User: The target is a mitochondrial inner membrane protease subunit from Pancrustacea: MNRITNVRIYARKCVGPSMEPTIYSDNIVFAEHLSAQFQKIKRGDIIITQSPFNPKHNICKRVIAIPGDKVRKGFFSQIVPKGHVWLEGDNKYNSFDSWNYGPVPQGLIRGRVVCRIWPLSQIKLLTNSTKSNV

The starting nanobody, numbered sequentially, is: QVQLVESGGGLVQPGGRLRLSCAASGFIFSIGSIQWYRQSPGTERELVAAIYSLVGTTDYGDSVKGRFTISRDNAKTTVYLEMNSLKPEDTATYYCSAITEEGQYWGRGTQVTVSS

Structure prediction before any mutation:
Amino acid sequence: MNRITNVRIYARKCVGPSMEPTIYSDNIVFAEHLSAQFQKIKRGDIIITQSPFNPKHNICKRVIAIPGDKVRKGFFSQIVPKGHVWLEGDNKYNSFDSWNYGPVPQGLIRGRVVCRIWPLSQIKLLTNSTKSNV
Amino acid sequence: QVQLVESGGGLVQPGGRLRLSCAASGFIFSIGSIQWYRQSPGTERELVAAIYSLVGTTDYGDSVKGRFTISRDNAKTTVYLEMNSLKPEDTATYYCSAITEEGQYWGRGTQVTVSS
């Protein structure tokens, strides 16, 4: 597509179970970095970001909350600060995410996941996926 | 490399109380959360309670809210589950789990039986 020449799309292997069943550990995804560059990350986007816990690692998570949103778990709640996002894995039982390290600065976000491309039997567009893929 | 050992299970009458312990060893600084799960025969494991490294935030399953309390010792090596007002429906094997960036670790479980 001619329109894509200004969009840097790159392939990335997602490792770990935290985005199951949306993205399995051996899946490969395409991601674009323009949404992160222009701070256009929206609630529901799947992103690749530098881990705030281990800066040498990139991780793949869903944006659950954006600045001004309130996140809640049990009796606890927190409002997401300006310049941050709240990240959670789709795997509710095995995710190391913002409930462990808090809100994540938007400057750590590397890109937005567009689609799952490997294995070929599991190709799926993920860009309109505030809908459940389970 | 995290090892977890549960203790404190047993037989108790309805309305009674128990305190479960989960002792963690190994790379405990890598633990982001400790979670208690339970499983009755023929059912899937269900989350009972969790304590997260983010300011010790806690969460509870709906069926145990107000009756169970999760807490952590000062050294962060042991996590407790205080179980009050126990019901026969709480009968299960209780498992401690540690979530790290590298993976999830499980203990062997401890049996809790609530019967009259």

Where do they meet?

Reply: The site centres on target residues Lys92 to Gly102, flanked by Phe53, Lys73, Phe76 and Trp86. The binder's CDR2 lies against the target's Lys73, Phe76 and Trp99, and CDR3 against its Phe53, Asn94 and Phe96. Every structure and outcome here is computed, not measured.

User: What do the binder substitutions Ser30 to Asp and Tyr52 to Leu do to the interaction?

Reply: They are predicted to loosen it. Tyr52 rests on the target's Lys73 and Trp99, while Ser30 only grazes its Phe96. This design cannot be placed reliably, so the cause is unclear.

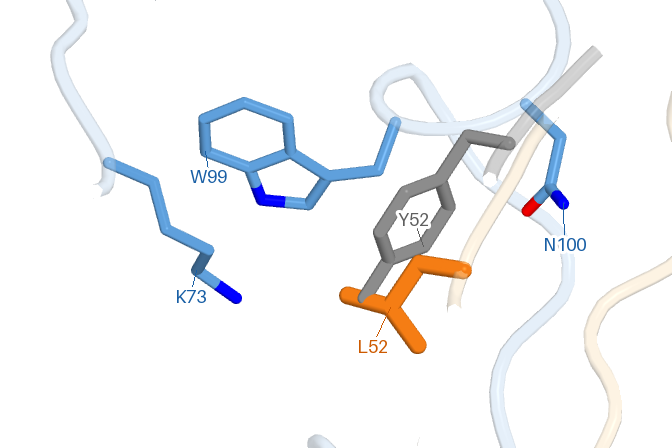
Tyr52 to Leu near target Lys73 and Trp99, with the old side chain gray, the new orange and target residues blue. Throughout, dashed lines are the polar contacts of just the one model drawn; the text follows the consensus of the predictions, so the two can differ.

User: Quick check on Gln104 to Tyr: gain, loss, or wash?

Reply: A predicted loss. In CDR3, Gln104 lies against the target's Asn94. A rigid ring may fit poorly there, though the modelled pose is too uncertain to tell.

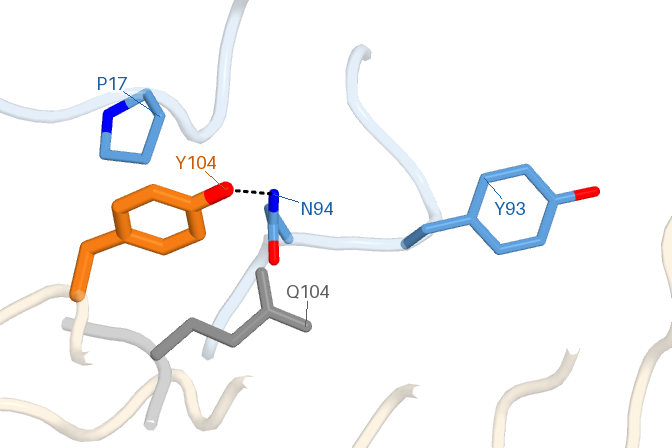
Gln104 to Tyr near target Tyr93 and Asn94.

User: Tell me plainly whether Gln104 to Arg helps or harms binding.

Reply: It helps greatly, by prediction. Arginine keeps the packing on the target's Asn94 and adds hydrogen bonds to that residue and the Tyr93 backbone, which its long reach and multiple donors probably allow. Binder Ile31 also settles against target Phe53 and Phe96. This design becomes the baseline.

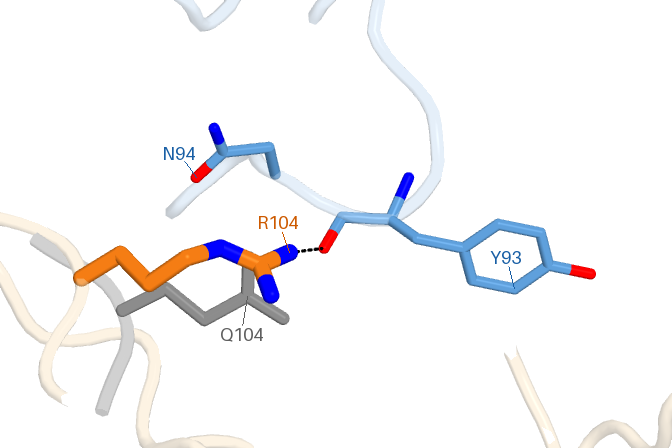
Gln104 to Arg beside target Tyr93 and Asn94.

User: Is Thr57 to Asp harmful or helpful?

Reply: Harmful, the predictions suggest. Thr57 in CDR2 touches the target's Lys73 and Phe76. Aspartate keeps only the lysine contact, and binder Asp59 loses its salt bridge to that lysine. A charge probably suits the aromatic neighbour less than threonine's methyl group does.

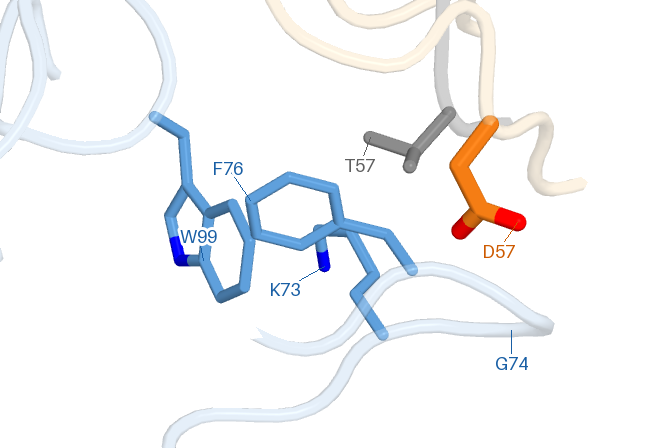
Thr57 to Asp beside target Lys73 and Phe76.

User: What happens with Thr57 to Phe plus Asp59 to Thr?

Reply: The predicted interaction loosens sharply. Threonine cannot replace Asp59's salt bridges to the target's Lys73 and Lys92, and phenylalanine may crowd position 57. Without a trustworthy pose, both explanations are tentative.

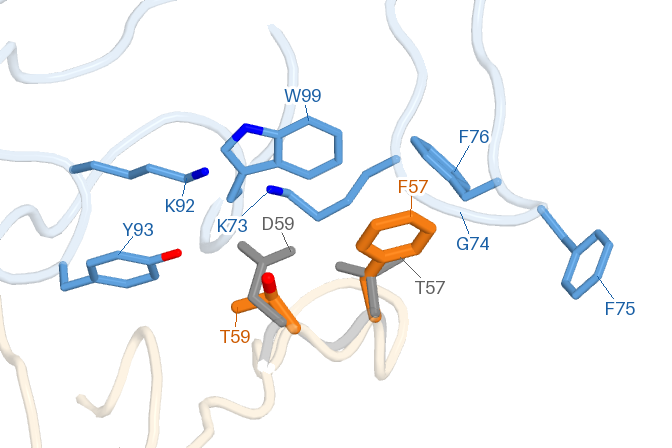
Thr57 to Phe and Asp59 to Thr, laid onto the earlier design's pose, near target Lys73, Phe76 and Lys92.

User: Ser53 to Gln with Asp59 to Tyr: gain, loss, or wash?

Reply: A computed loss. In CDR2, Gln53 drops serine's hydrogen bonds to the target's Asn100. Tyr59 still touches target Tyr93 but, being neutral, forfeits both salt bridges. Either substitution could contribute.

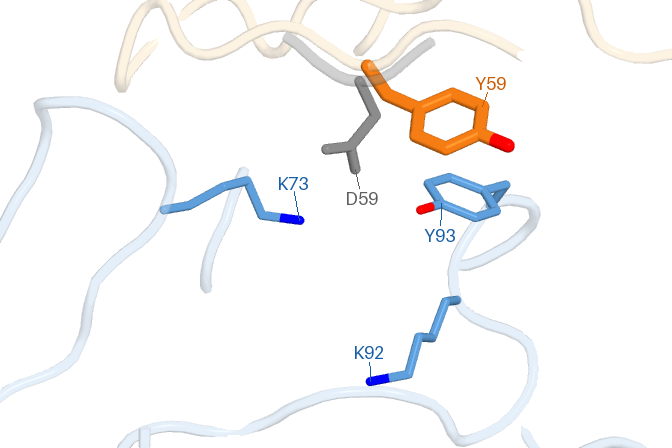
Asp59 to Tyr near target Lys73, Lys92 and Tyr93.

User: Does Ser53 to Met help or harm?

Reply: Neither, really, in the prediction. Methionine also gives up the bonds to the target's Asn100, as does binder Ser33, while binder Leu54 shifts from target Phe76 and Trp86 toward Asn100 and Tyr101. That repacking may compensate, and it hints that Asp59 mattered more in the previous design. The baseline keeps serine.

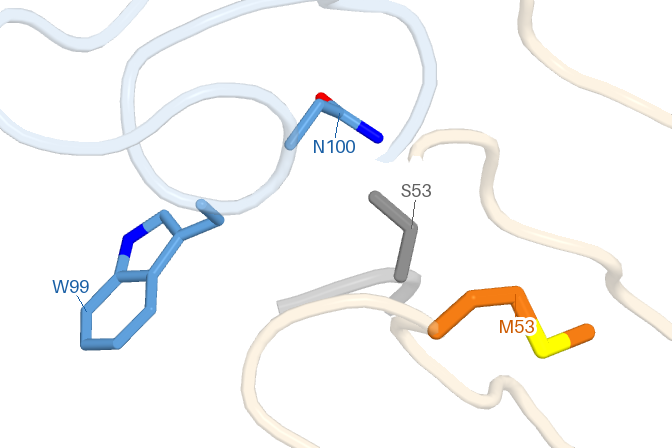
Ser53 to Met near target Trp99 and Asn100.

User: Is Gly32 to Leu with Glu101 to Ile harmful or helpful?

Reply: Very harmful, as modelled. Glu101 in CDR3 hydrogen-bonds to the target's Ser51, which isoleucine's side chain cannot do. Gly32 in CDR1 skims target Phe96 and Asn100, where leucine may lack room. No dependable pose emerges to test either idea.

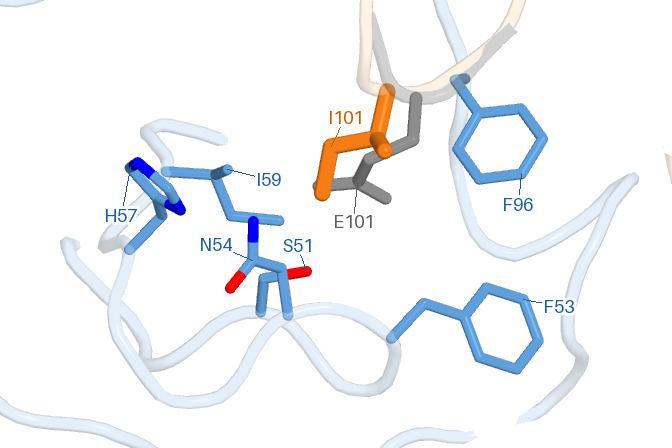
Glu101 to Ile near target Ser51, Phe53 and Phe96.

User: What does Ser33 to Asn do to the interaction?

Reply: It is expected to loosen it. Serine hydrogen-bonds from CDR1 to the target's Asn100, whereas asparagine merely brushes Ser95 and Asn100. The Met53 design tolerates losing that bond, so wider disruption may matter here: binder Leu54 leaves target Phe76, and binder Asp59 loses its bridge to Lys73.

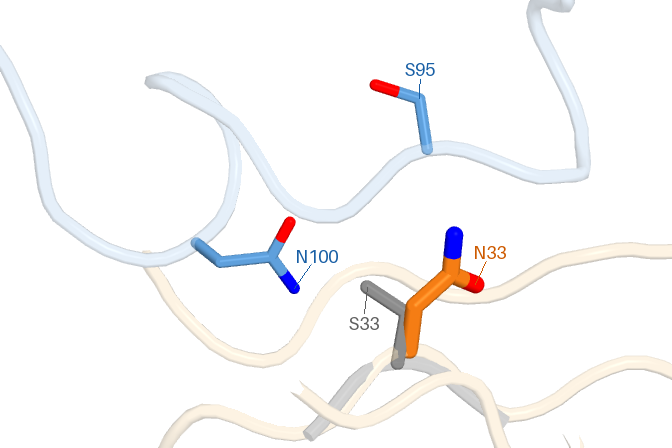
Ser33 to Asn near target Ser95 and Asn100.

User: Leu54 to Ile with Val55 to Gly: gain, loss, or wash?

Reply: A predicted gain. Like leucine, Ile54 packs against the target's Phe76 and Trp99 and bonds backbone to backbone with Trp99, but it trades Trp86 for Asn100 and Gly102. Gly55 gives up most of valine's contact with Phe76, and binder Ser53 gains a backbone bond to Trp99. Together they may seat CDR2 more snugly, and both enter the baseline.

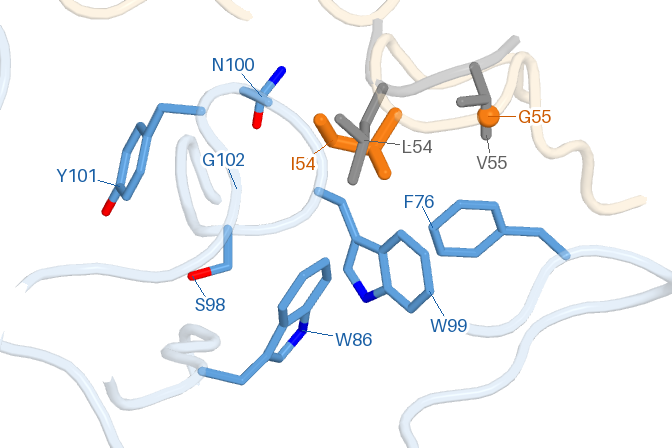
Leu54 to Ile and Val55 to Gly near target Phe76, Trp86, Trp99 and Asn100.

User: Tell me whether Ser53 to Asp with Arg104 to Leu helps or harms.

Reply: It harms predicted binding. Asp53 still bonds to the target's Trp99 and Asn100. Leu104 touches target Asn94 but cannot make arginine's bond to the Tyr93 backbone, and binder Ile31 loses its bond to Asn100. Arginine's removal is the likelier cause, though it is not isolated.

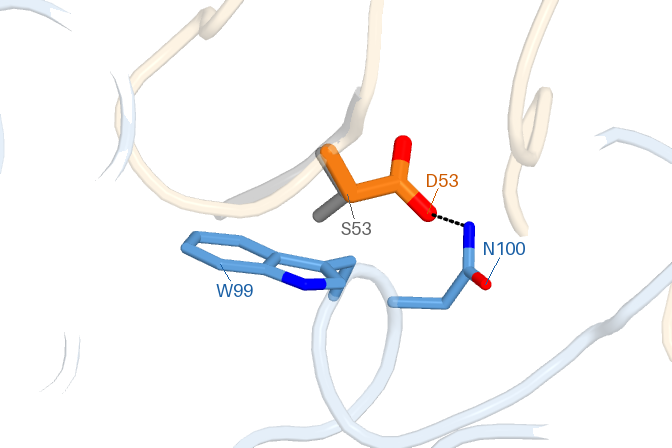
Ser53 to Asp beside target Trp99 and Asn100.

User: Is Ser33 to Tyr with Ile54 to Asp harmful or helpful?

Reply: Very harmful, by the computed estimate. Tyr33 swaps the hydrogen bond to the target's Asn100 for packing on Tyr93. Asp54 loses isoleucine's packing and backbone bond, keeping only a glancing contact with target Phe76. Charge probably suits that aromatic patch poorly, but both substitutions may contribute.

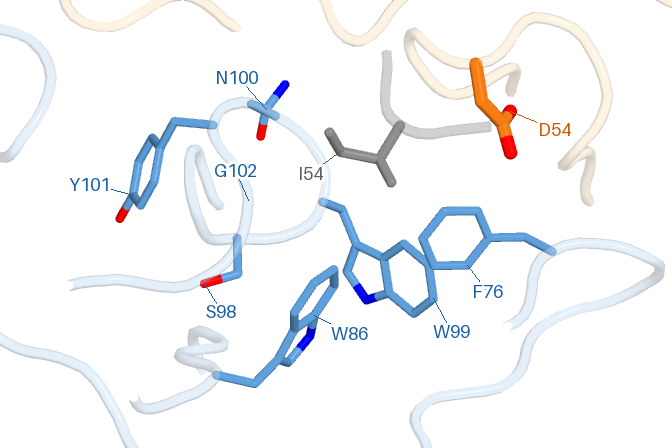
Ile54 to Asp near target Phe76, Trp86 and Trp99.

User: What does Gly55 to Ala do to the interaction?

Reply: Nothing notable; the predicted interaction holds. The added methyl group rests on the target's Phe76, while binder Ser53 loses its packing on Asn100, perhaps offsetting that. Glycine stays.

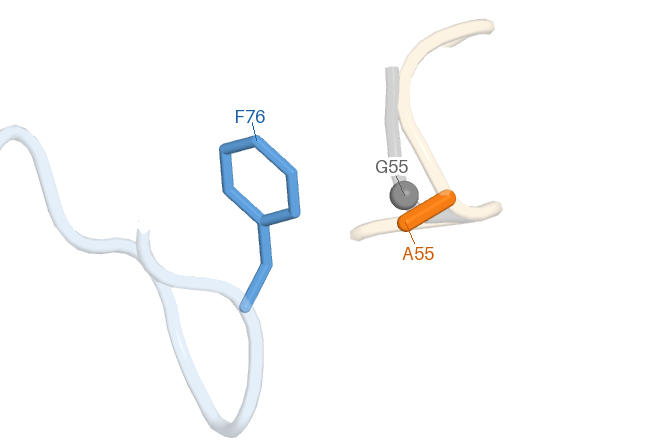
Gly55 to Ala beside target Phe76.

User: Gly32 to Ala with Tyr52 to Arg: gain, loss, or wash?

Reply: A computed gain, which the contacts do not explain. Ala32 only grazes the target's Asn100. Arg52 keeps tyrosine's packing on target Trp99, but leaves Lys73 and brings its positive charge near Lys92. Both substitutions join the baseline.

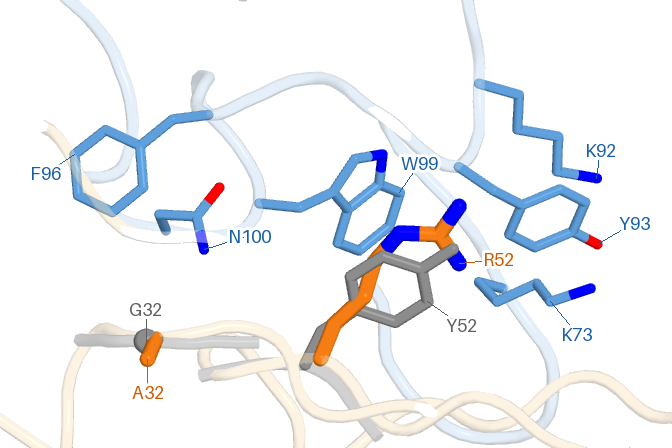
Tyr52 to Arg and Gly32 to Ala near target Lys92, Trp99 and Asn100.

User: Does Ser53 to Thr with Arg104 to Gln help or harm?

Reply: It harms, according to the prediction. Ser53 now only skims the target's Trp99 and Asn100, and threonine bonds to both backbones. Gln104 bonds to target Asn94 but loses arginine's bond to the Tyr93 backbone, and binder Asp59 loses its own bond to Tyr93. The earlier gain from arginine alone suggests this reversal is responsible.

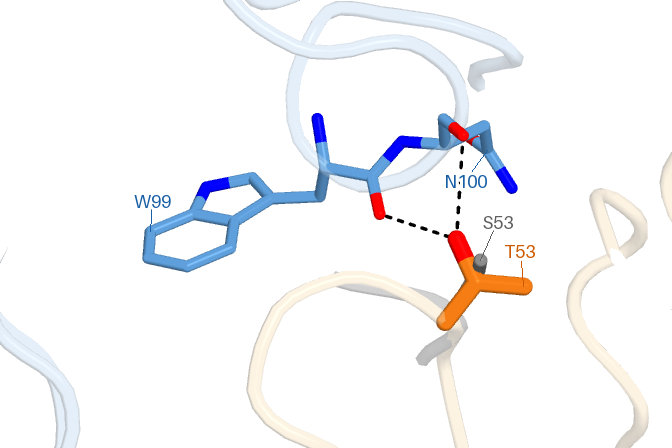
Ser53 to Thr beside target Trp99 and Asn100.

User: Which design is best overall?

Reply: The one carrying Ala32, Arg52, Ile54, Gly55 and Arg104, predicted to bind far better than the start, with a confidently modelled interface: QVQLVESGGGLVQPGGRLRLSCAASGFIFSIASIQWYRQSPGTERELVAAIRSIGGTTDYGDSVKGRFTISRDNAKTTVYLEMNSLKPEDTATYYCSAITEEGRYWGRGTQVTVSS

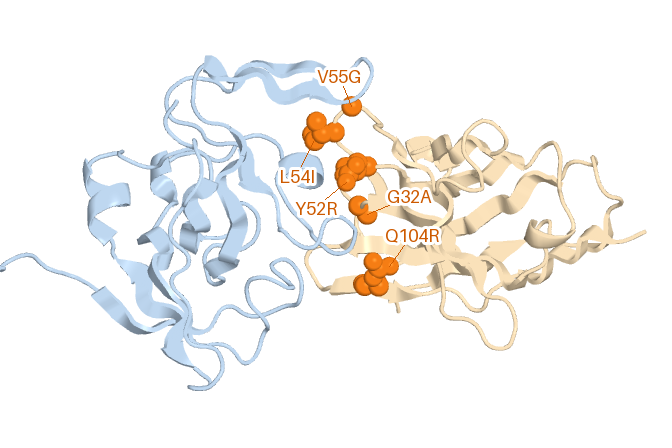
The final complex, with the target pale blue, the binder pale orange and side chains that differ from the start as orange spheres.

User: What does this target want from a binder?

Reply: The predictions most clearly favor arginine at binder position 104, bonding to the target's Tyr93 backbone. They also favor a hydrophobic residue at 54 against target Phe76 and Trp99, threonine at 57 beside Phe76, aspartate at 59 between Lys73 and Lys92, and a small serine at 33 facing Asn100. Binder Ile31, Ile99 and Glu101 cover target Phe96, with Glu101 also bonding to Ser51.

Position 55 accepts glycine or alanine, and 53 tolerates methionine. Ala32 and Arg52 are supported only as a pair.

The predictions argue against aspartate at 57, asparagine at 33 and replacing Arg104. More tentatively, since the evidence comes from paired substitutions, they disfavor charge at 54, bulk at 32 or 33, and removing the acids at 59 or 101.